User: The target is an excisionase from Comamonadaceae: MKHTETSETRADANVPALGPEWIRAEKYFELTGTPVETVRHYKKQGWWLPGKHIATVANRLHVNIKEADAWISKQAKNSQRA

The starting design is an 85-residue minibinder: QAVSSPEARRRLRYNAGRVLIQIQPIIRNIKSPAIRREVERRYERRRRRLLRRFERGEITLEDLRELIELLREVIREIDRLEEEQ

Folding the sequences together gives this model.
Amino acid sequence: MKHTETSETRADANVPALGPEWIRAEKYFELTGTPVETVRHYKKQGWWLPGKHIATVANRLHVNIKEADAWISKQAKNSQRA
Amino acid sequence: QAVSSPEARRRLRYNAGRVLIQIQPIIRNIKSPAIRREVERRYERRRRRLLRRFERGEITLEDLRELIELLREVIREIDRLEEEQ
């Protein structure tokens, strides 16, 4: 029974509680350049919402790639140009 | 087979652009006009230089690293100044 508890926990692995579009914040930084503290800032500001852009699973912050990228793209459109 | 190298170069430019895009909204949403002006004064020249390099297609790995540091510094400075209020 105690032998079977070893399971893969990789940044790009399929996390059962979250779909494959959810990755750890550290992996999001590696892929995109957005620092983990920036993600925390967006959470603190209420710009990134739990269950949509971010989630905490097993006490680890995760980011939804598609929702995060969509939010960033909206910021480019909402530039001060106008 | 060097497939990851072309993807790494595309990711470099994509990441640089995405980091650049995030800096202005963070600064513009600073609630205190005094803090916002101070942050702009401190970081605007560096941001413009990196933006120019990005627009010219000259962004390097070192430039991306500097962009990431800039974003981190801006956030830390905002947090510090807001906490002092």
């Amino acid at each position: 029974m105690k032998h079977t508890e070893t399971s893969e926990t990789r940044a790009d692995a399929n996390v059962p509680a979250l779909g494959p579009e959810w990755i750890r914040a550290e992996k999001y930084f590696e892929l995109t350049g957005t620092p983990v503290e920036t993600v925390r800032h967006y959470k603190k500001q209420g710009w990134w919402l739990p269950g949509k852009h971010i989630a905490t699973v097993a006490n680890r912050l995760h980011v939804n790639i598609k929702e995060a990228d969509a939010w960033i793209s909206k910021q480019a459109k909402n530039s001060q140009r106008a | 087979q060097a497939v990851s190298s072309p993807e790494a170069r595309r990711r470099l430019r994509y990441n640089a652009g995405r980091v650049l895009i995030q800096i202005q909204p963070i600064i513009r949403n600073i609630k205190s006009p005094a803090i916002r002006r101070e942050v702009e004064r401190r970081y605007e020249r560096r941001r413009r230089r990196l933006l120019r390099r990005f627009e010219r297609g000259e962004i390097t790995l070192e430039d991306l690293r500097e962009l990431i540091e800039l974003l981190r510094e801006v956030i830390r400075e905002i947090d510090r100044l807001e906490e002092e209020q």

Where do they meet?

Expert: The structures and binding outcomes here are all computed predictions, not measurements. Binder helix 1 lies across target L31 to T34, Y42, and the helical stretch from D69 to A76, and the following loop reaches target W47. Binder helix 3 runs along the target from F29 to K44, forming salt bridges with E37 and K44. Each mutant is compared with the parent sequence, the best design up to that point.

User: What do P25I and R42F do?

Expert: They are predicted to strengthen binding, and both enter the parent sequence. In helix 1, P25 touches target Q75, while I25 also reaches W71. Isoleucine offers that ring more nonpolar surface and suits a helix better than proline, which may explain the gain. Binder position 42, in helix 2, has no lasting target contact either way, but its contribution cannot be separated.

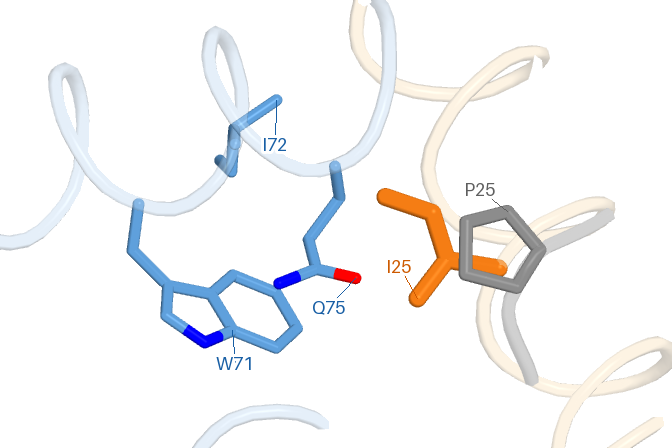
P25I beside target W71, I72 and Q75, with the old side chain gray, the new one orange and target residues blue. Each close-up shows one of several predicted models, with close polar atoms joined by dashes; the description keeps to bonds found in a majority of the models.

User: What about V19Y and I75K?

Expert: Predicted binding weakens sharply. In the parent sequence, V19 of helix 1 rests on target G33, and I75 of helix 3 on target T38 and H41. The mutant cannot be placed reliably, so crowding by tyrosine or partial burial of lysine's charge are only possibilities.

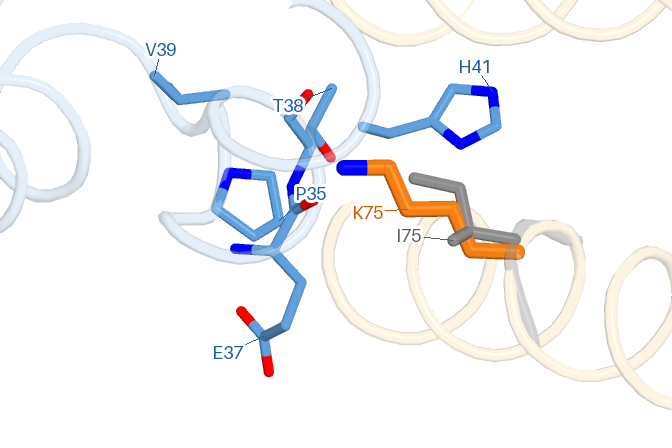
I75K laid onto the parent's pose, near target E37, T38 and H41.

User: And I26F, I68L and D79G?

Expert: This mutant is expected to bind far more weakly, and its placement is uncertain. The swaps alter helix 1's I26, which meets target Y42, and helix 3's I68, which covers target F29, G33 and P35. Glycine also removes D79's salt bridge to target K44 and may loosen helix 3.

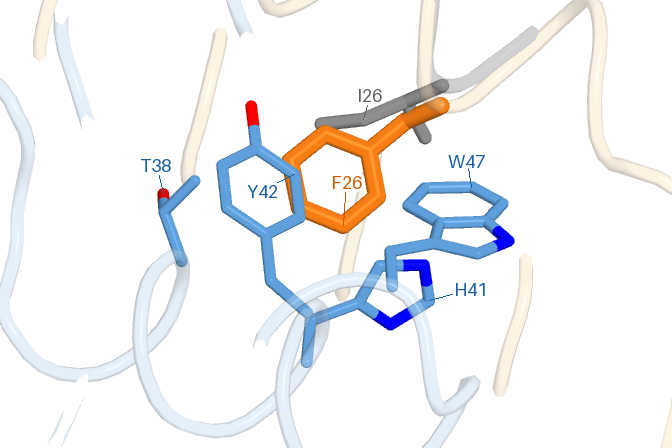
I26F overlaid on the parent's pose, near target H41, Y42 and W47.

User: How do V19L, R28K and I30G fare?

Expert: They strengthen predicted binding, and all are carried forward. L19 sits on target G33 as valine does, perhaps better filling the space beside a residue with no side chain. K28 in helix 1 gives up arginine's contact with target S79, and loop position 30 has no stable partner before or after. Binder I21 gains contact with target I72, and binder I25 with target W47, so the benefit could be indirect.

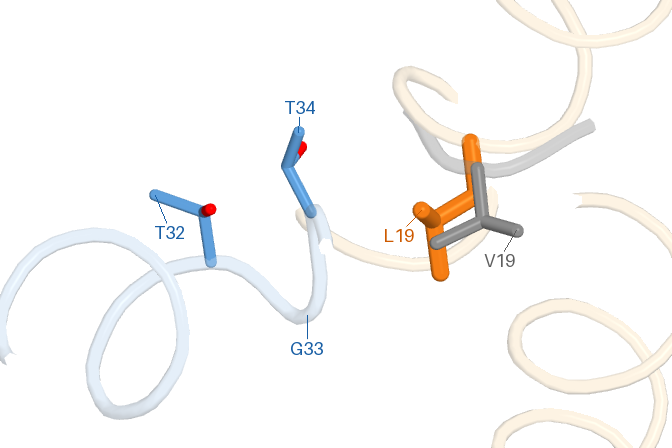
V19L beside target T32, G33 and T34.

User: What happens with R18H, R72H and I75H?

Expert: Binding is predicted to weaken greatly. In helix 1, H18 touches target T32 and I72 but lacks arginine's salt bridge to D69. In helix 3, H72 still touches target E37 but loses that salt bridge and the contact with P35. H75 adds a hydrogen bond to target T38, which apparently cannot make up for replacing long, positive side chains with shorter, mostly neutral ones.

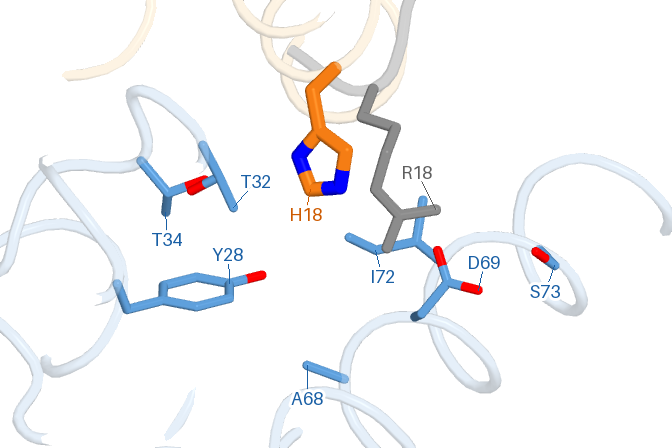
R18H with target T32, D69, I72 and S73.

User: What about L19V with Q22P?

Expert: The pair is predicted to weaken binding severely. V19 still meets target G33. In helix 1, P22 lies against target Y42, W71 and I72 but cannot make glutamine's hydrogen bonds to T34 and Y42, and it may distort the helix. Since earlier parent sequences carry V19, proline is the likelier cause.

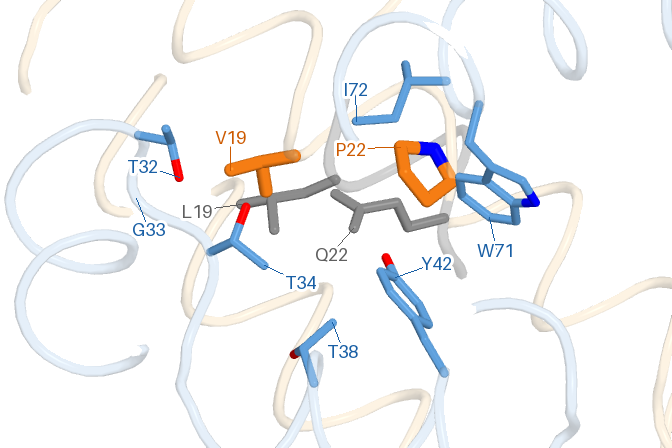
Q22P and L19V with target G33, T34, Y42 and I72.

User: And N15H with L19F?

Expert: Modelled binding is much weaker. N15 in helix 1 hydrogen-bonds to the backbone of target L31 and rests on T32, whereas histidine only grazes T32. F19 spreads over target G33 and T34, and binder Q22 loses its hydrogen bond to T34. The larger rings may displace these polar contacts.

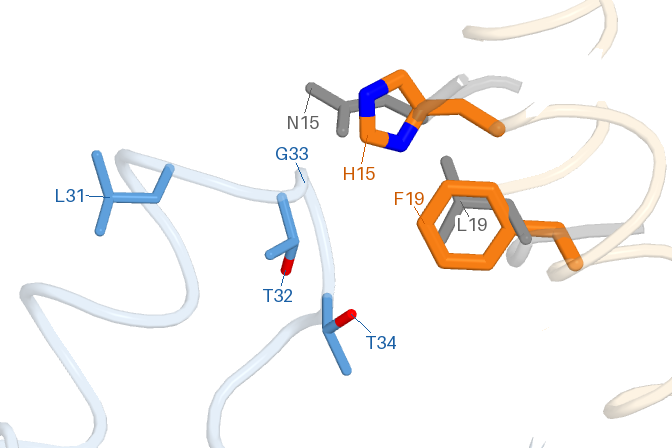
L19F and N15H along target L31 to T34.

User: What do Q24Y and E82Y do?

Expert: They weaken predicted binding by a wide margin, leaving no dependable pose. Q24 in helix 1 only brushes target S79, and E82 in helix 3 only brushes target K44 and Q45. Such light contacts do not explain the loss.

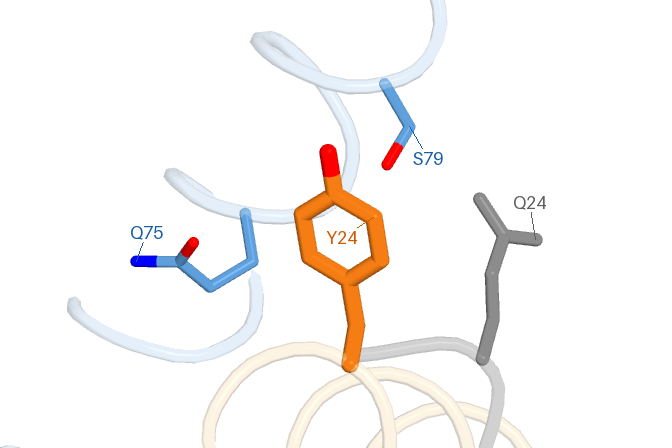
Q24Y laid onto the parent's pose, near target Q75 and S79.

User: How about L19E, K31R and R72H?

Expert: A large drop in binding is predicted. E19 hardly reaches target G33, where leucine sits closely, and binder N15 loses its hold on target L31 and T32. H72 again gives up target P35 and the E37 salt bridge. Loop position 31 skims target Q45 with either side chain, so the other swaps seem more to blame.

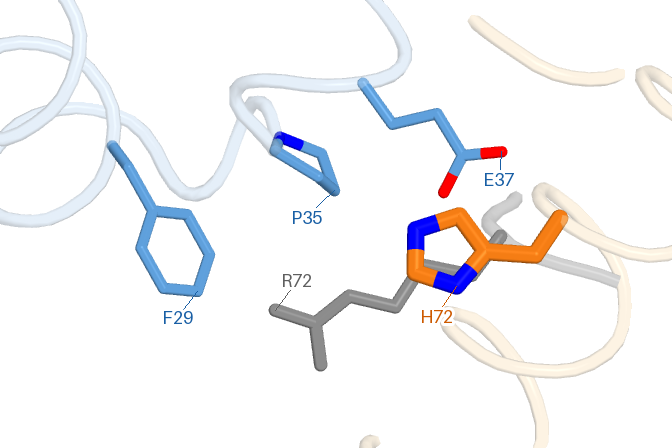
R72H beside target F29, P35 and E37.

User: What follows from Q22A, I26Y and R72N?

Expert: The mutant is expected to bind much more weakly, and no trustworthy complex emerges. Alanine cannot supply Q22's hydrogen bonds to target T34 and Y42, asparagine lacks R72's charge for target E37, and Y26 puts a bulky ring where isoleucine meets target Y42. Any of these could contribute.

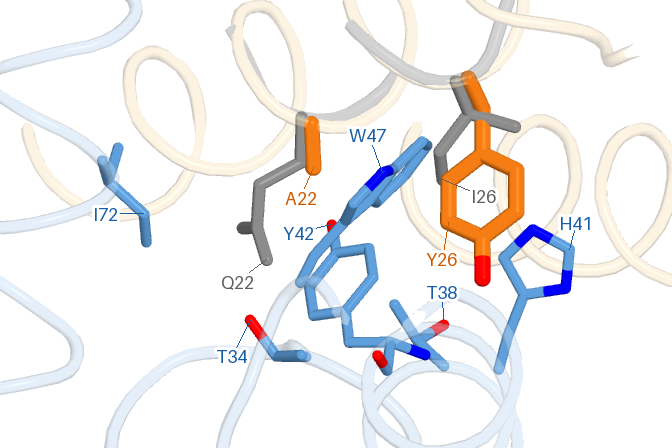
Q22A and I26Y overlaid on the parent's pose, near target T34, Y42 and W47.

User: And L19Q with I25K?

Expert: These swaps are predicted to weaken binding greatly. Both keep their predecessors' contacts and add hydrogen bonds: Q19 to the target backbone at T32 and G33, and K25 to target Q75. However, binder N15 loses its bond to target L31, and lysine brings a charge beside target W47 and W71. Stripping water from these polar groups may cost more than the new bonds return.

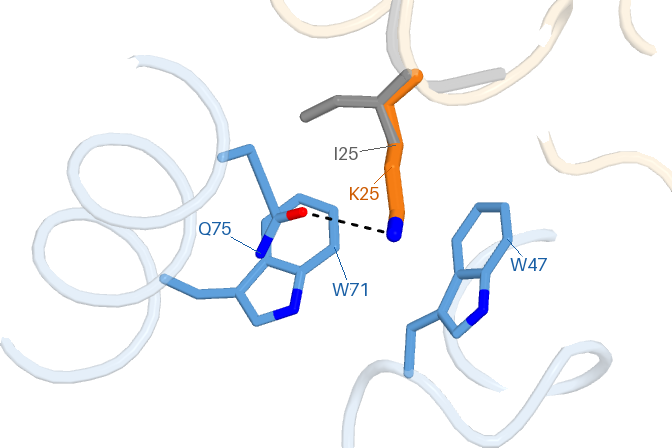
I25K against target W47, W71 and Q75.

User: What about N15H, I21R and K31Y?

Expert: Computed binding falls steeply, and the mutant has no reliable placement. It replaces the asparagine that bonds to target L31 and puts a charge where helix 1's I21 meets nonpolar target I72 and A76. Both are plausible costs, while the original K31 has little contact to lose.

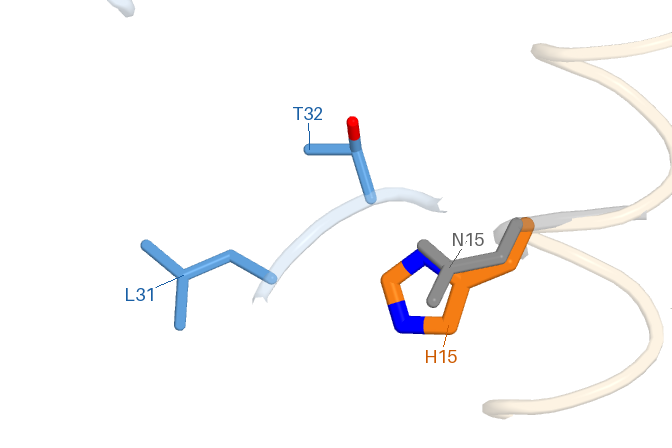
N15H laid onto the parent's pose, near target L31 and T32.

User: How do R18I, L19D and I75Y fare?

Expert: Far weaker binding is predicted, with no clear pose to inspect. Isoleucine cannot reproduce R18's salt bridge to target D69, aspartate puts a charge where L19 covers target G33, and tyrosine may be too large for I75's place on target T38 and H41.

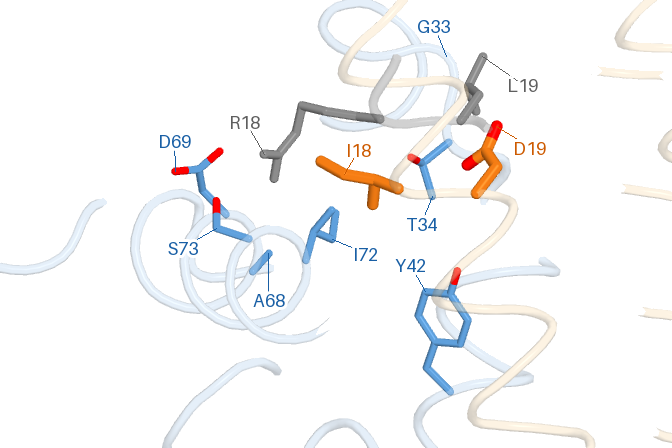
R18I and L19D overlaid on the parent's pose, near target G33, D69 and I72.

User: What happens with I26L and F54Y?

Expert: Binding is predicted to strengthen, and this mutant becomes the parent sequence. L26 keeps isoleucine's contact with target Y42 and adds W47. Leucine branches farther from the backbone, which may help it reach both rings. Position 54 in helix 2 makes no persistent target contact as either residue, though an effect through the binder's fold remains possible.

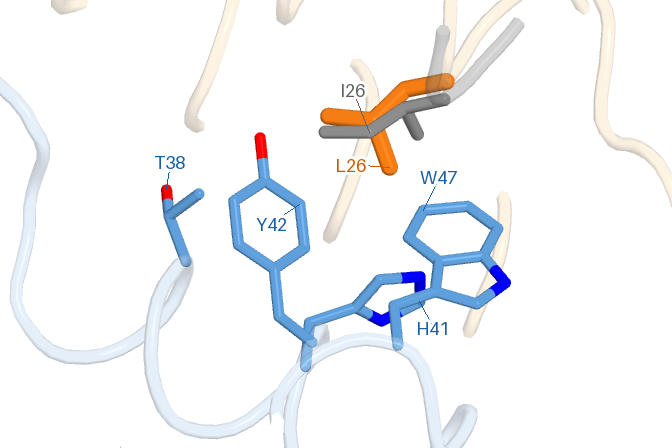
I26L beside target H41, Y42 and W47.

User: And N15F with R18L?

Expert: Together they greatly weaken predicted binding. F15 lies on target L31 and T32, and L18 on target T32 and I72. Gone are N15's hydrogen bond to the target L31 backbone, R18's salt bridge to target D69, and its hydrogen bonds to the D69 backbone and S73. Nonpolar contact seems a poor substitute here.

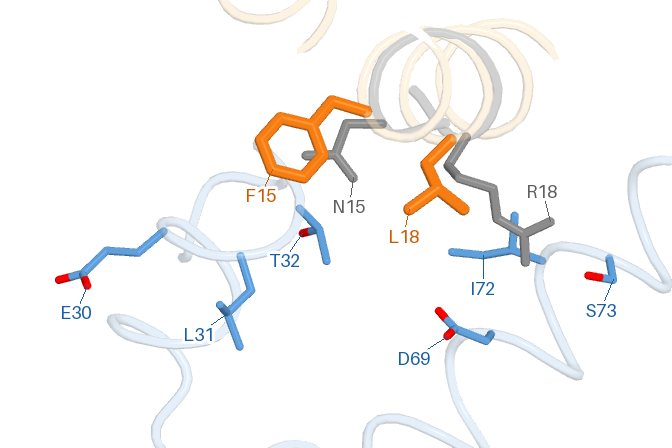
R18L and N15F with target L31, T32, D69, I72 and S73.

User: What do Y14F, K28A and R72Y do?

Expert: The mutant is modelled to bind far more weakly. F14 in helix 1 lacks the hydroxyl through which Y14 bonds to target D69. Y72 touches target E37 but loses the salt bridge and the contact with P35. Binder position 28 has no regular partner either way, so the lost polar links are the likelier explanation.

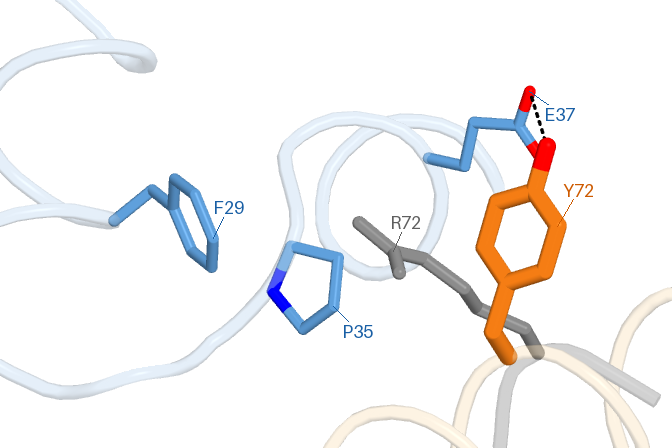
R72Y beside target F29, P35 and E37.

User: How about Q24H and E82K?

Expert: Predicted binding is essentially unchanged, and the parent sequence stays. Before and after, binder position 24 only grazes target S79, and position 82 target Q45. These peripheral sites appear to accept some changes, even a charge reversal, though the tyrosine pair shows that their tolerance has limits.

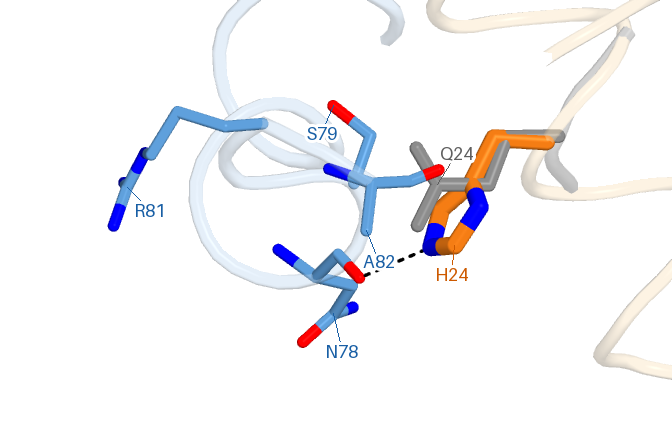
Q24H near target N78, S79, R81 and A82.

User: Which design comes out best overall?

Expert: The one carrying V19L, P25I, I26L, R28K, I30G, R42F and F54Y. It is predicted to bind far more strongly than the start, with a confidently modelled interface.

Its sequence is: QAVSSPEARRRLRYNAGRLLIQIQILIKNGKSPAIRREVERFYERRRRRLLRRYERGEITLEDLRELIELLREVIREIDRLEEEQ

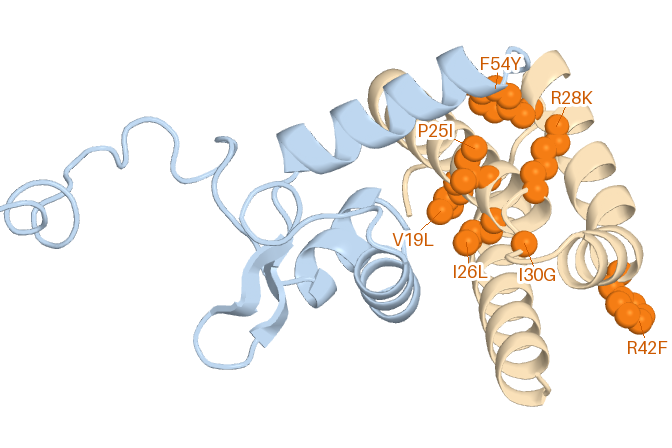
The final complex, with the target pale blue, the binder pale orange and side chains that differ from the start as orange spheres.

User: What does this target want from a binder?

Expert: The predictions favor medium-sized aliphatic side chains among well-placed polar ones, although every mutant combines swaps, so individual preferences are inferred. On helix 1, that means L19 on target G33, I21 on target I72 and A76, I25 on target W47 and Q75, and L26 on target Y42 and W47. On helix 3, I68, L71 and I75 cover target F29, G33, T38 and H41.

The favored polar links are binder Y14 and R18 to target D69, N15 to the target L31 backbone, Q22 to target T34 and Y42, R72 to target E37, and D79 to target K44.

The predictions disfavor mutants that give up those links, put charges at binder positions 19, 21, 25 or 75, bring aromatic rings to 19, 26 or 75, or place proline within helix 1.